# Side-chain requirements of a nanobody directed at YlxQ

The site on the putative bacterial ribosomal protein YlxQ poses a problem of mixed chemistry. Hydrophobic strand residues lie between helices bearing lysines and aspartates, so a binder has to cover nonpolar surface while accommodating charges of both signs.

Target sequence: MGQSKALSLIGLATKAGKTASGEFCTEKEVKSGKASLVIIADDASDNTKKKFKNMCDFYHVPICFYRDKDTLGHAMGKQFRASLAILDQGFAKGIKESMDAEDNTVA

Starting nanobody: EVQLVESGGGLVQPGGSLRLSCAASRFIFRRTNMYWVRQAPGKGLEWVSEIGNFDDMTKYPDSVKGRFTISRDNAKNTLYLQMNSLRPEDTAVYYCAANRFFVSTFNILEAIRYRGQGTLVTVSS

This is the structural model for those sequences.
């Protein structure tokens, strides 16, 4: 596994004060209109995935499932994180592009 | 680059059934949200079905709900659409589509990132 630009950008956004994480804070930022992208760990519970998918659908926020709780937590300098929100459109765009590039390198 | 190839289209009588397949390659299929969209002659694109990256998260518009079933096989990188009780208004070119991100159904057609070449379904007596 090589270094991920998406994970690095998540870390940089966190350092810049442009992320929220954990179920309560992520939910709050989605409902407030501040979330530009929601990222849910692939190993989050089905209930968590369904909750955030339905919420993001209602509030018109893009959402994806990516990596695992351990990997997302470490990218943010935190422990396990099942959910997080990117609070800046510029970071969100870069993270989305990096995730797409990551997926498209698989032969 | 992402590759999506649809198959299974054809001519069928009203009330009939067809199963469409979409072979996907050159991306991480299991992490990608998959869609069927269609375009009837002379009309714009219409969303037909959505399936998330863990099969139990499917959605359909009222126009096909109860008649169409989307499914996926992550081991074979293949998306399916089972179409039952077909009607003449289902006549369209059907496209397999992909996006890494779930977006609101309000914006679903604008959010489609990748689309195949399509397979024609004609429902006619």

All structures and binding effects were computed with a model, and none was measured. Each step altered the best design so far, termed the template. Numbering is sequential along each chain, not by an antibody scheme.

## 1. T105N

The change T105N replaced a CDR3 threonine whose backbone was hydrogen-bonded to target D57. Predicted affinity was lower, and the starting design remained the template. The complex could not be modelled reliably, so no contacts explain the loss.

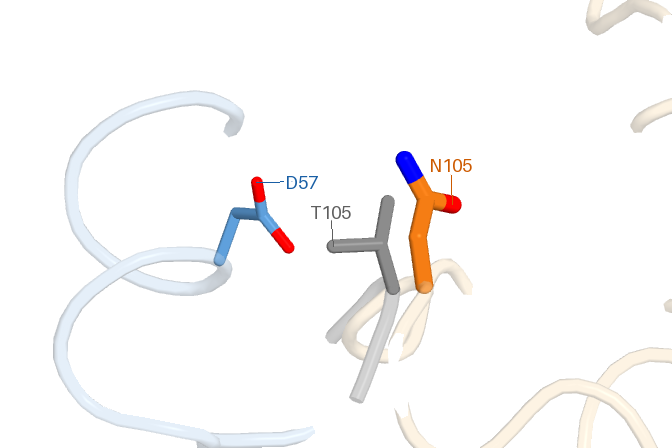
T105N beside target D57, with the old side chain gray, the new one orange and target residues blue. Dashes in these pictures mark polar contacts in a single prediction; the text follows the consensus of the predictions, so the two can differ.

## 2. G52D and M57E

G52D and M57E placed two acids in CDR2, where G52 had lacked a stable partner and M57 had rested against target K53. Computed binding rose sharply, and both changes entered the template. D52 formed a salt bridge with target K53, E57 bridged target K50 and K53, and binder D55 also paired with K50. Charge complementarity probably drove the gain, although this step did not separate the two changes.

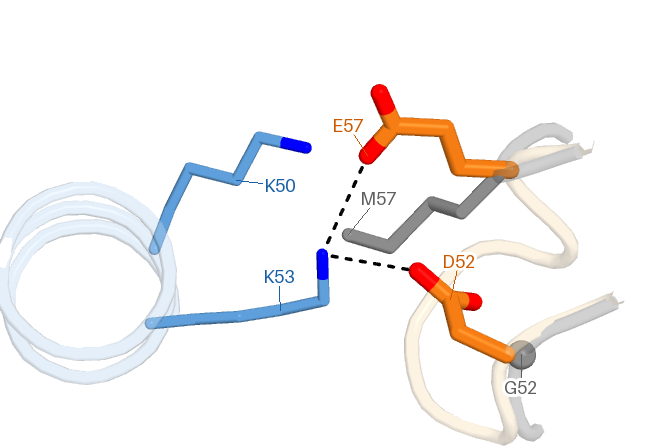
G52D and M57E with target K50 and K53, the old binder superimposed on the new pose.

## 3. D52W and Y114K

D52W removed an acid paired with target K53, and Y114K replaced a CDR3 tyrosine hydrogen-bonded to target N104. The variant was predicted to bind more weakly. W52 lay against target K53 and D57 but offered no countercharge, while K114 found no lasting partner. Either lost polar interaction could have contributed.

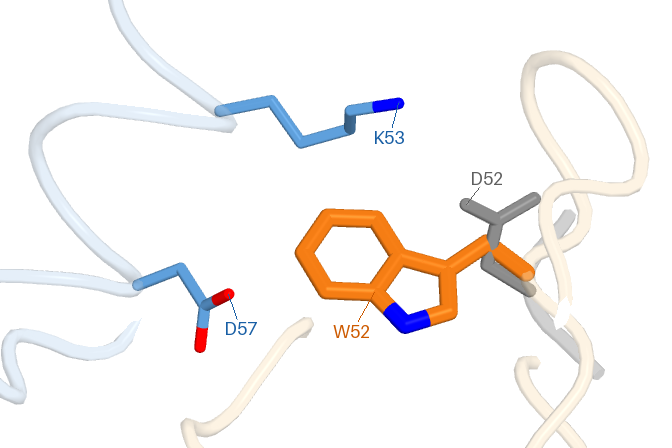
D52W with target K53 and D57.

## 4. F54L and N107Q

F54L altered a CDR2 residue lying against target K49, K50, K53 and F65, while N107Q lengthened a CDR3 residue that grazed target H60. Predicted affinity was higher, and both were retained. L54 kept the same four partners, and Q107 rested on H60 and hydrogen-bonded to its backbone. The extra methylene plausibly brought the amide within reach, though leucine may also have helped.

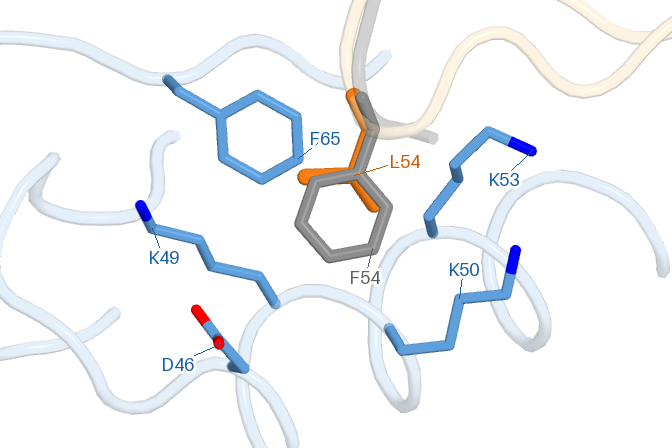
F54L among target K49, K50, K53 and F65.

## 5. D52S

D52S alone removed a carboxylate that was salt-bridged to target K53. Computed binding fell steeply. Serine only brushed the lysine, and binder L54 lost contact with target K50. This single change suggested that a small polar group could not stand in for the negative charge.

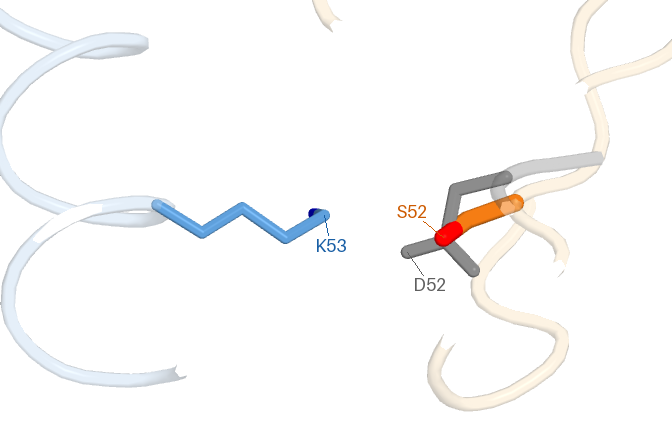
D52S beside target K53.

## 6. S104P and R113K

In CDR3, S104P replaced a serine hydrogen-bonded to target H60, and R113K replaced an arginine paired with target D100. Together they were predicted to be harmful. K113 preserved the salt bridge, but P104 met H60 without a hydrogen bond, and binder Q107 lost its hold on that histidine. Proline's constrained backbone may have distorted the loop.

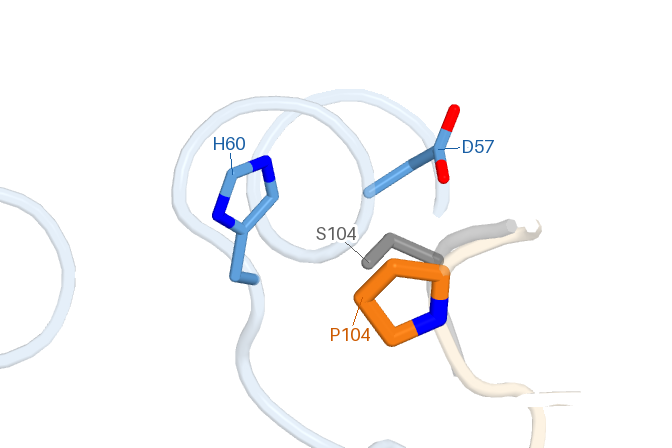
S104P with target D57 and H60.

## 7. R26M and L54Q

R26M changed a CDR1 residue in marginal contact with target N104 and V106, and L54Q replaced the leucine set against target K49, K50, K53 and F65. The design was predicted to bind far worse. M26 remained peripheral, while Q54 kept only F65. A polar amide probably suited the lysines' hydrocarbon stems poorly, although its effect was not isolated.

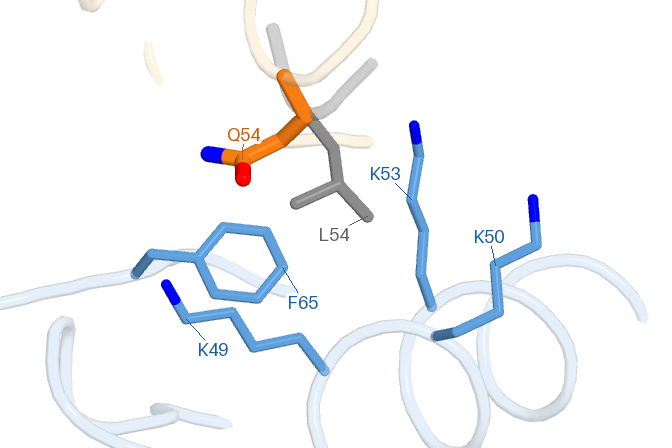
L54Q among target K49, K50, K53 and F65.

## 8. F101S and F106K

F101S and F106K removed two CDR3 rings, the first contacting target L37, C64, K96 and M99 and the second target H60. Computed binding went down. K106 still lay against H60, but S101 only skimmed the largely nonpolar patch. Reduced hydrophobic burial at position 101 was a likely contributor.

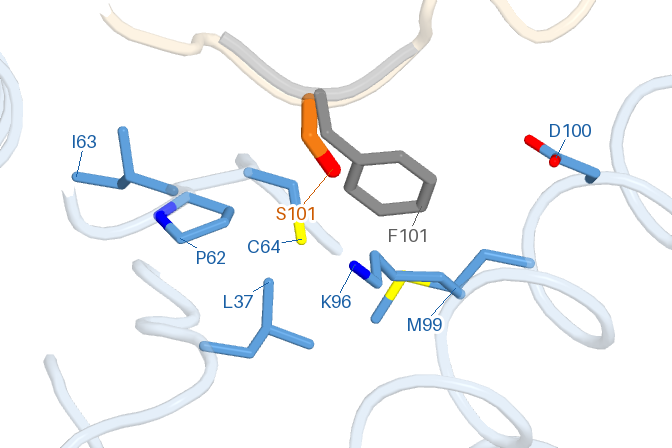
F101S with target residues including L37, C64, K96 and M99.

## 9. Q107T

Q107T shortened the glutamine that rested on target H60 and bonded to its backbone. Predicted affinity was lower. Threonine made no persistent target contact. Like the original asparagine, it was probably too short to form glutamine's hydrogen bond.

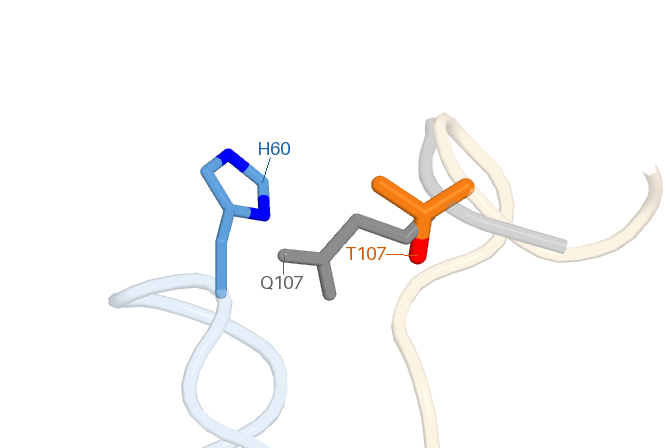
Q107T beside target H60.

## 10. I28T and S104P

I28T replaced a CDR1 isoleucine lying against target D103, and S104P again replaced the serine bonded to target H60. The variant was predicted to bind much more weakly. T28 scarcely reached D103, binder R31 lost its salt bridge to that aspartate, and P104 lacked the hydrogen bond. Loosened CDR1 contacts may have compounded an unfavorable proline.

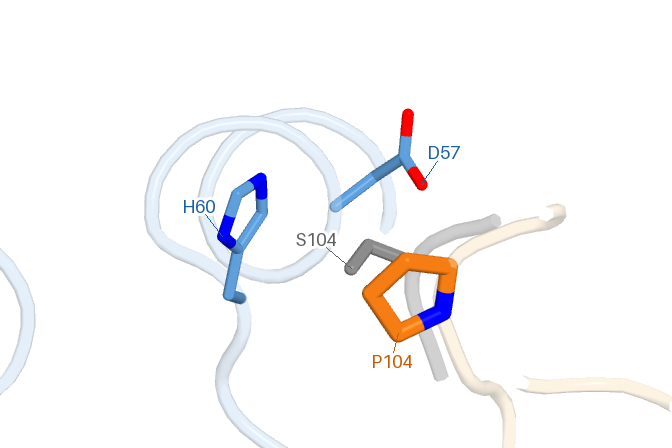
S104P near target D57 and H60.

## 11. R26T and L54Q

R26T altered the arginine bordering target N104 and V106, while L54Q again replaced the leucine against target F65 and three lysines. Computed binding dropped substantially. T26 had no stable partner, and Q54 hydrogen-bonded to target K49 but packed only against F65. The similar result in step 7 implicated glutamine, although both variants also lacked R26.

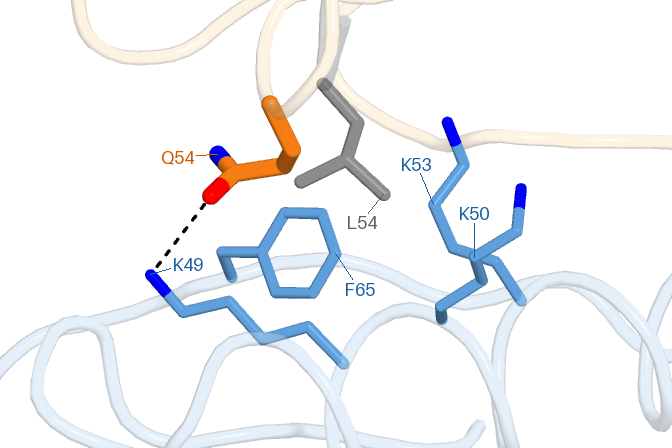
L54Q with target K49, K50, K53 and F65.

## 12. F101W and F102V

F101W enlarged the ring on target L37, C64, K96 and M99. F102V shrank its neighbor, which touched target K53, D57 and I63 and shared a backbone hydrogen bond with I63. Predicted affinity was far lower. No reliable bound structure emerged, so crowding by tryptophan and lost packing at valine remained conjectures.

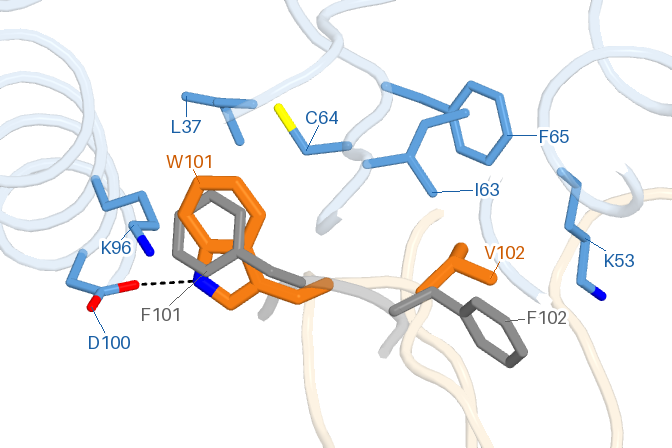
F101W and F102V with target residues including L37, K53, I63 and C64.

## 13. L54Y and V103K

L54Y replaced the leucine against target F65 and the adjoining lysines, and V103K replaced a CDR3 valine on target P62. The pair was predicted to be very harmful. Y54 hydrogen-bonded to target D46 but lost target K50, while K103 still touched P62 and brought its positive charge near target K96. Repulsion, together with the loss of binder Q107's contacts with target H60, may have outweighed the new bonds.

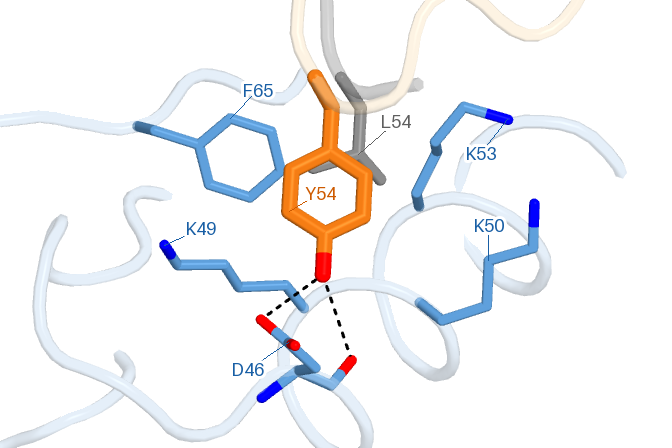
L54Y among target D46, K49, K50, K53 and F65.

## 14. F106S

F106S removed a CDR3 ring that lay against target H60. The design was predicted to bind more tightly and became the template. Serine made only glancing contact with H60, and no new interaction appeared, so the contacts did not explain the gain.

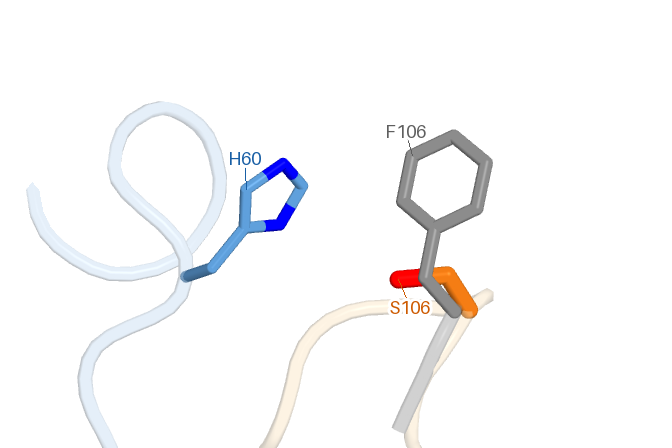
F106S beside target H60.

## 15. R100L and Y114V

R100L replaced a CDR3 arginine that bonded to the backbone of target F65 and paired with target D103. Y114V replaced the tyrosine bonded to target N104. Computed binding fell markedly. L100 made only faint contacts, V114 made no steady ones, and binder I28 and R31 both disengaged from target D103. Nonpolar side chains apparently could not sustain this polar network.

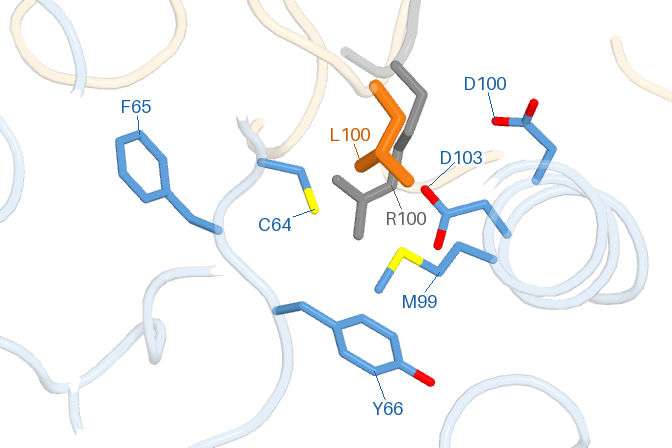
R100L with target residues including F65, M99, D100 and D103.

## 16. S104A and R113K

S104A trimmed the serine that touched target D57 and hydrogen-bonded to target H60, and R113K exchanged the arginine paired with target D100. Computed binding went up, and both changes joined the template. A104 rested on H60, and K113 kept the salt bridge. The serine's hydrogen bond thus seemed dispensable. Because step 6 also included R113K, on a nearly identical template, proline was the likelier cause of that earlier loss.

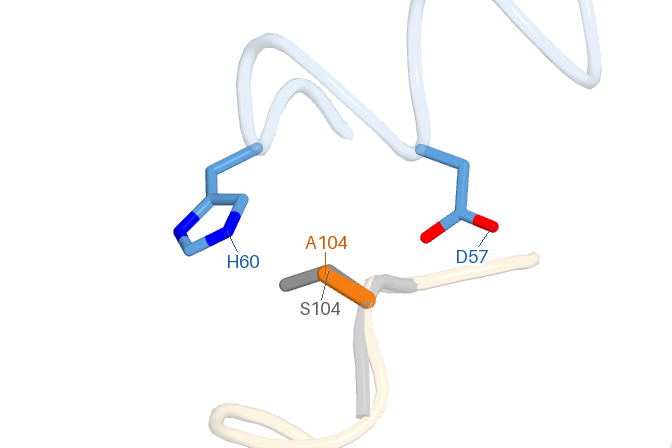
S104A with target D57 and H60.

## 17. R100K

R100K conserved the charge of the arginine that engaged both target D103 and the backbone of target F65. Predicted affinity was much lower. Lysine retained the salt bridge and touched target M99, but lost the backbone hydrogen bond. Arginine's broad guanidinium group could probably serve two partners where a single amine could not.

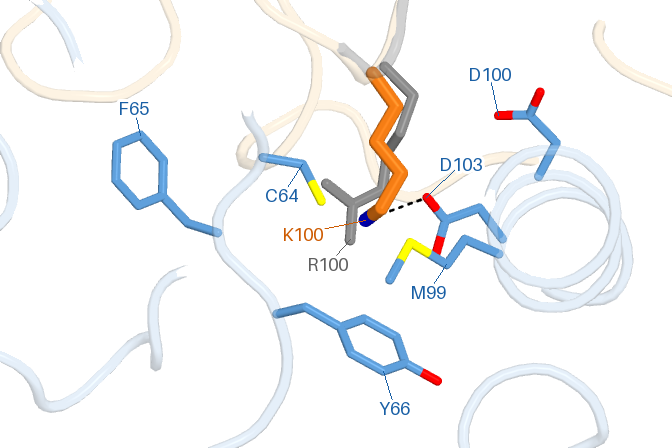
R100K with target residues including F65, M99 and D103.

## 18. I28T and F102W

I28T replaced the isoleucine on target D103 and V106, and F102W enlarged the ring on target K53, D57 and I63. The variant was predicted to bind far worse. T28 exchanged its packing for a hydrogen bond to the backbone of D103. W102 kept its contacts with K53 and I63 and hydrogen-bonded to D57. The new bonds may not have repaid lost nonpolar contact, but neither change was tested alone.

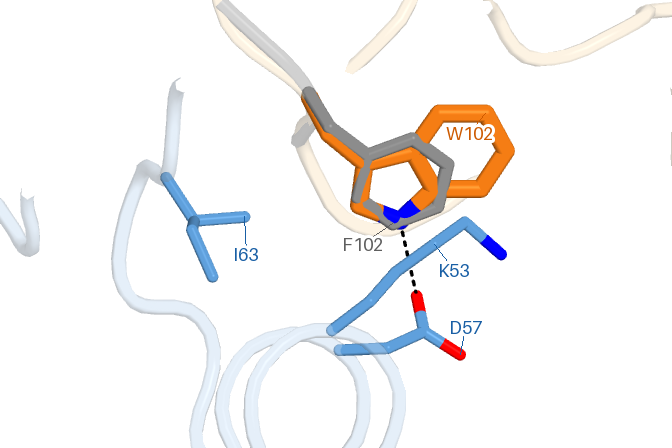
F102W with target K53, D57 and I63.

## What the target asks of a binder

The best design came from step 16 and was predicted to bind far more tightly than the start, with a confidently modelled interface. It carried G52D, F54L, M57E, S104A, F106S, N107Q and R113K.

Final sequence: EVQLVESGGGLVQPGGSLRLSCAASRFIFRRTNMYWVRQAPGKGLEWVSEIDNLDDETKYPDSVKGRFTISRDNAKNTLYLQMNSLRPEDTAVYYCAANRFFVATSQILEAIKYRGQGTLVTVSS

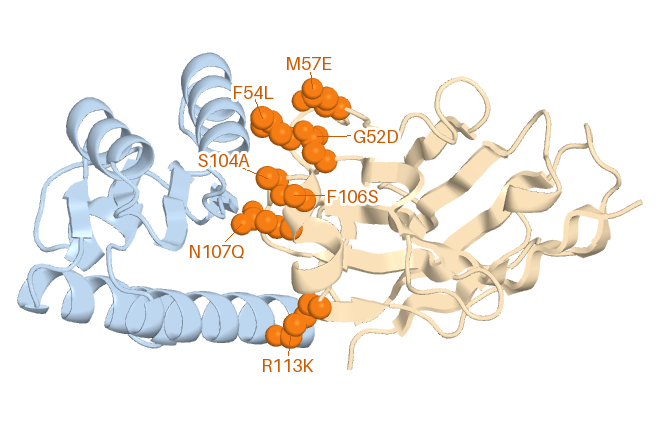
The final complex, with the target pale blue, the binder pale orange and side chains that differ from the start as orange spheres.

The predictions favor an acidic CDR2, with D52, D55 and E57 facing target K50 and K53, and a nonpolar leucine at 54 against the lysines and target F65. In CDR3 they favor arginine at 100, phenylalanines at 101 and 102 along the target's strands, and a glutamine at 107 long enough to reach the backbone of target H60. Small residues suit binder positions 104 and 106, while binder I28, R31, K113 and Y114 engage the target's C-terminal helix. Single changes support D52, R100, S106, Q107 and the retention of T105, whereas the other preferences rest on paired changes or modelled contacts.

The predictions argue against neutralizing binder position 52, putting polar groups at 28 or 54, resizing the rings at 101 and 102, or placing lysine at 100 or 103 or proline at 104. In these variants, a new hydrogen bond did not rescue predicted binding when packing or charge matching was lost alongside it.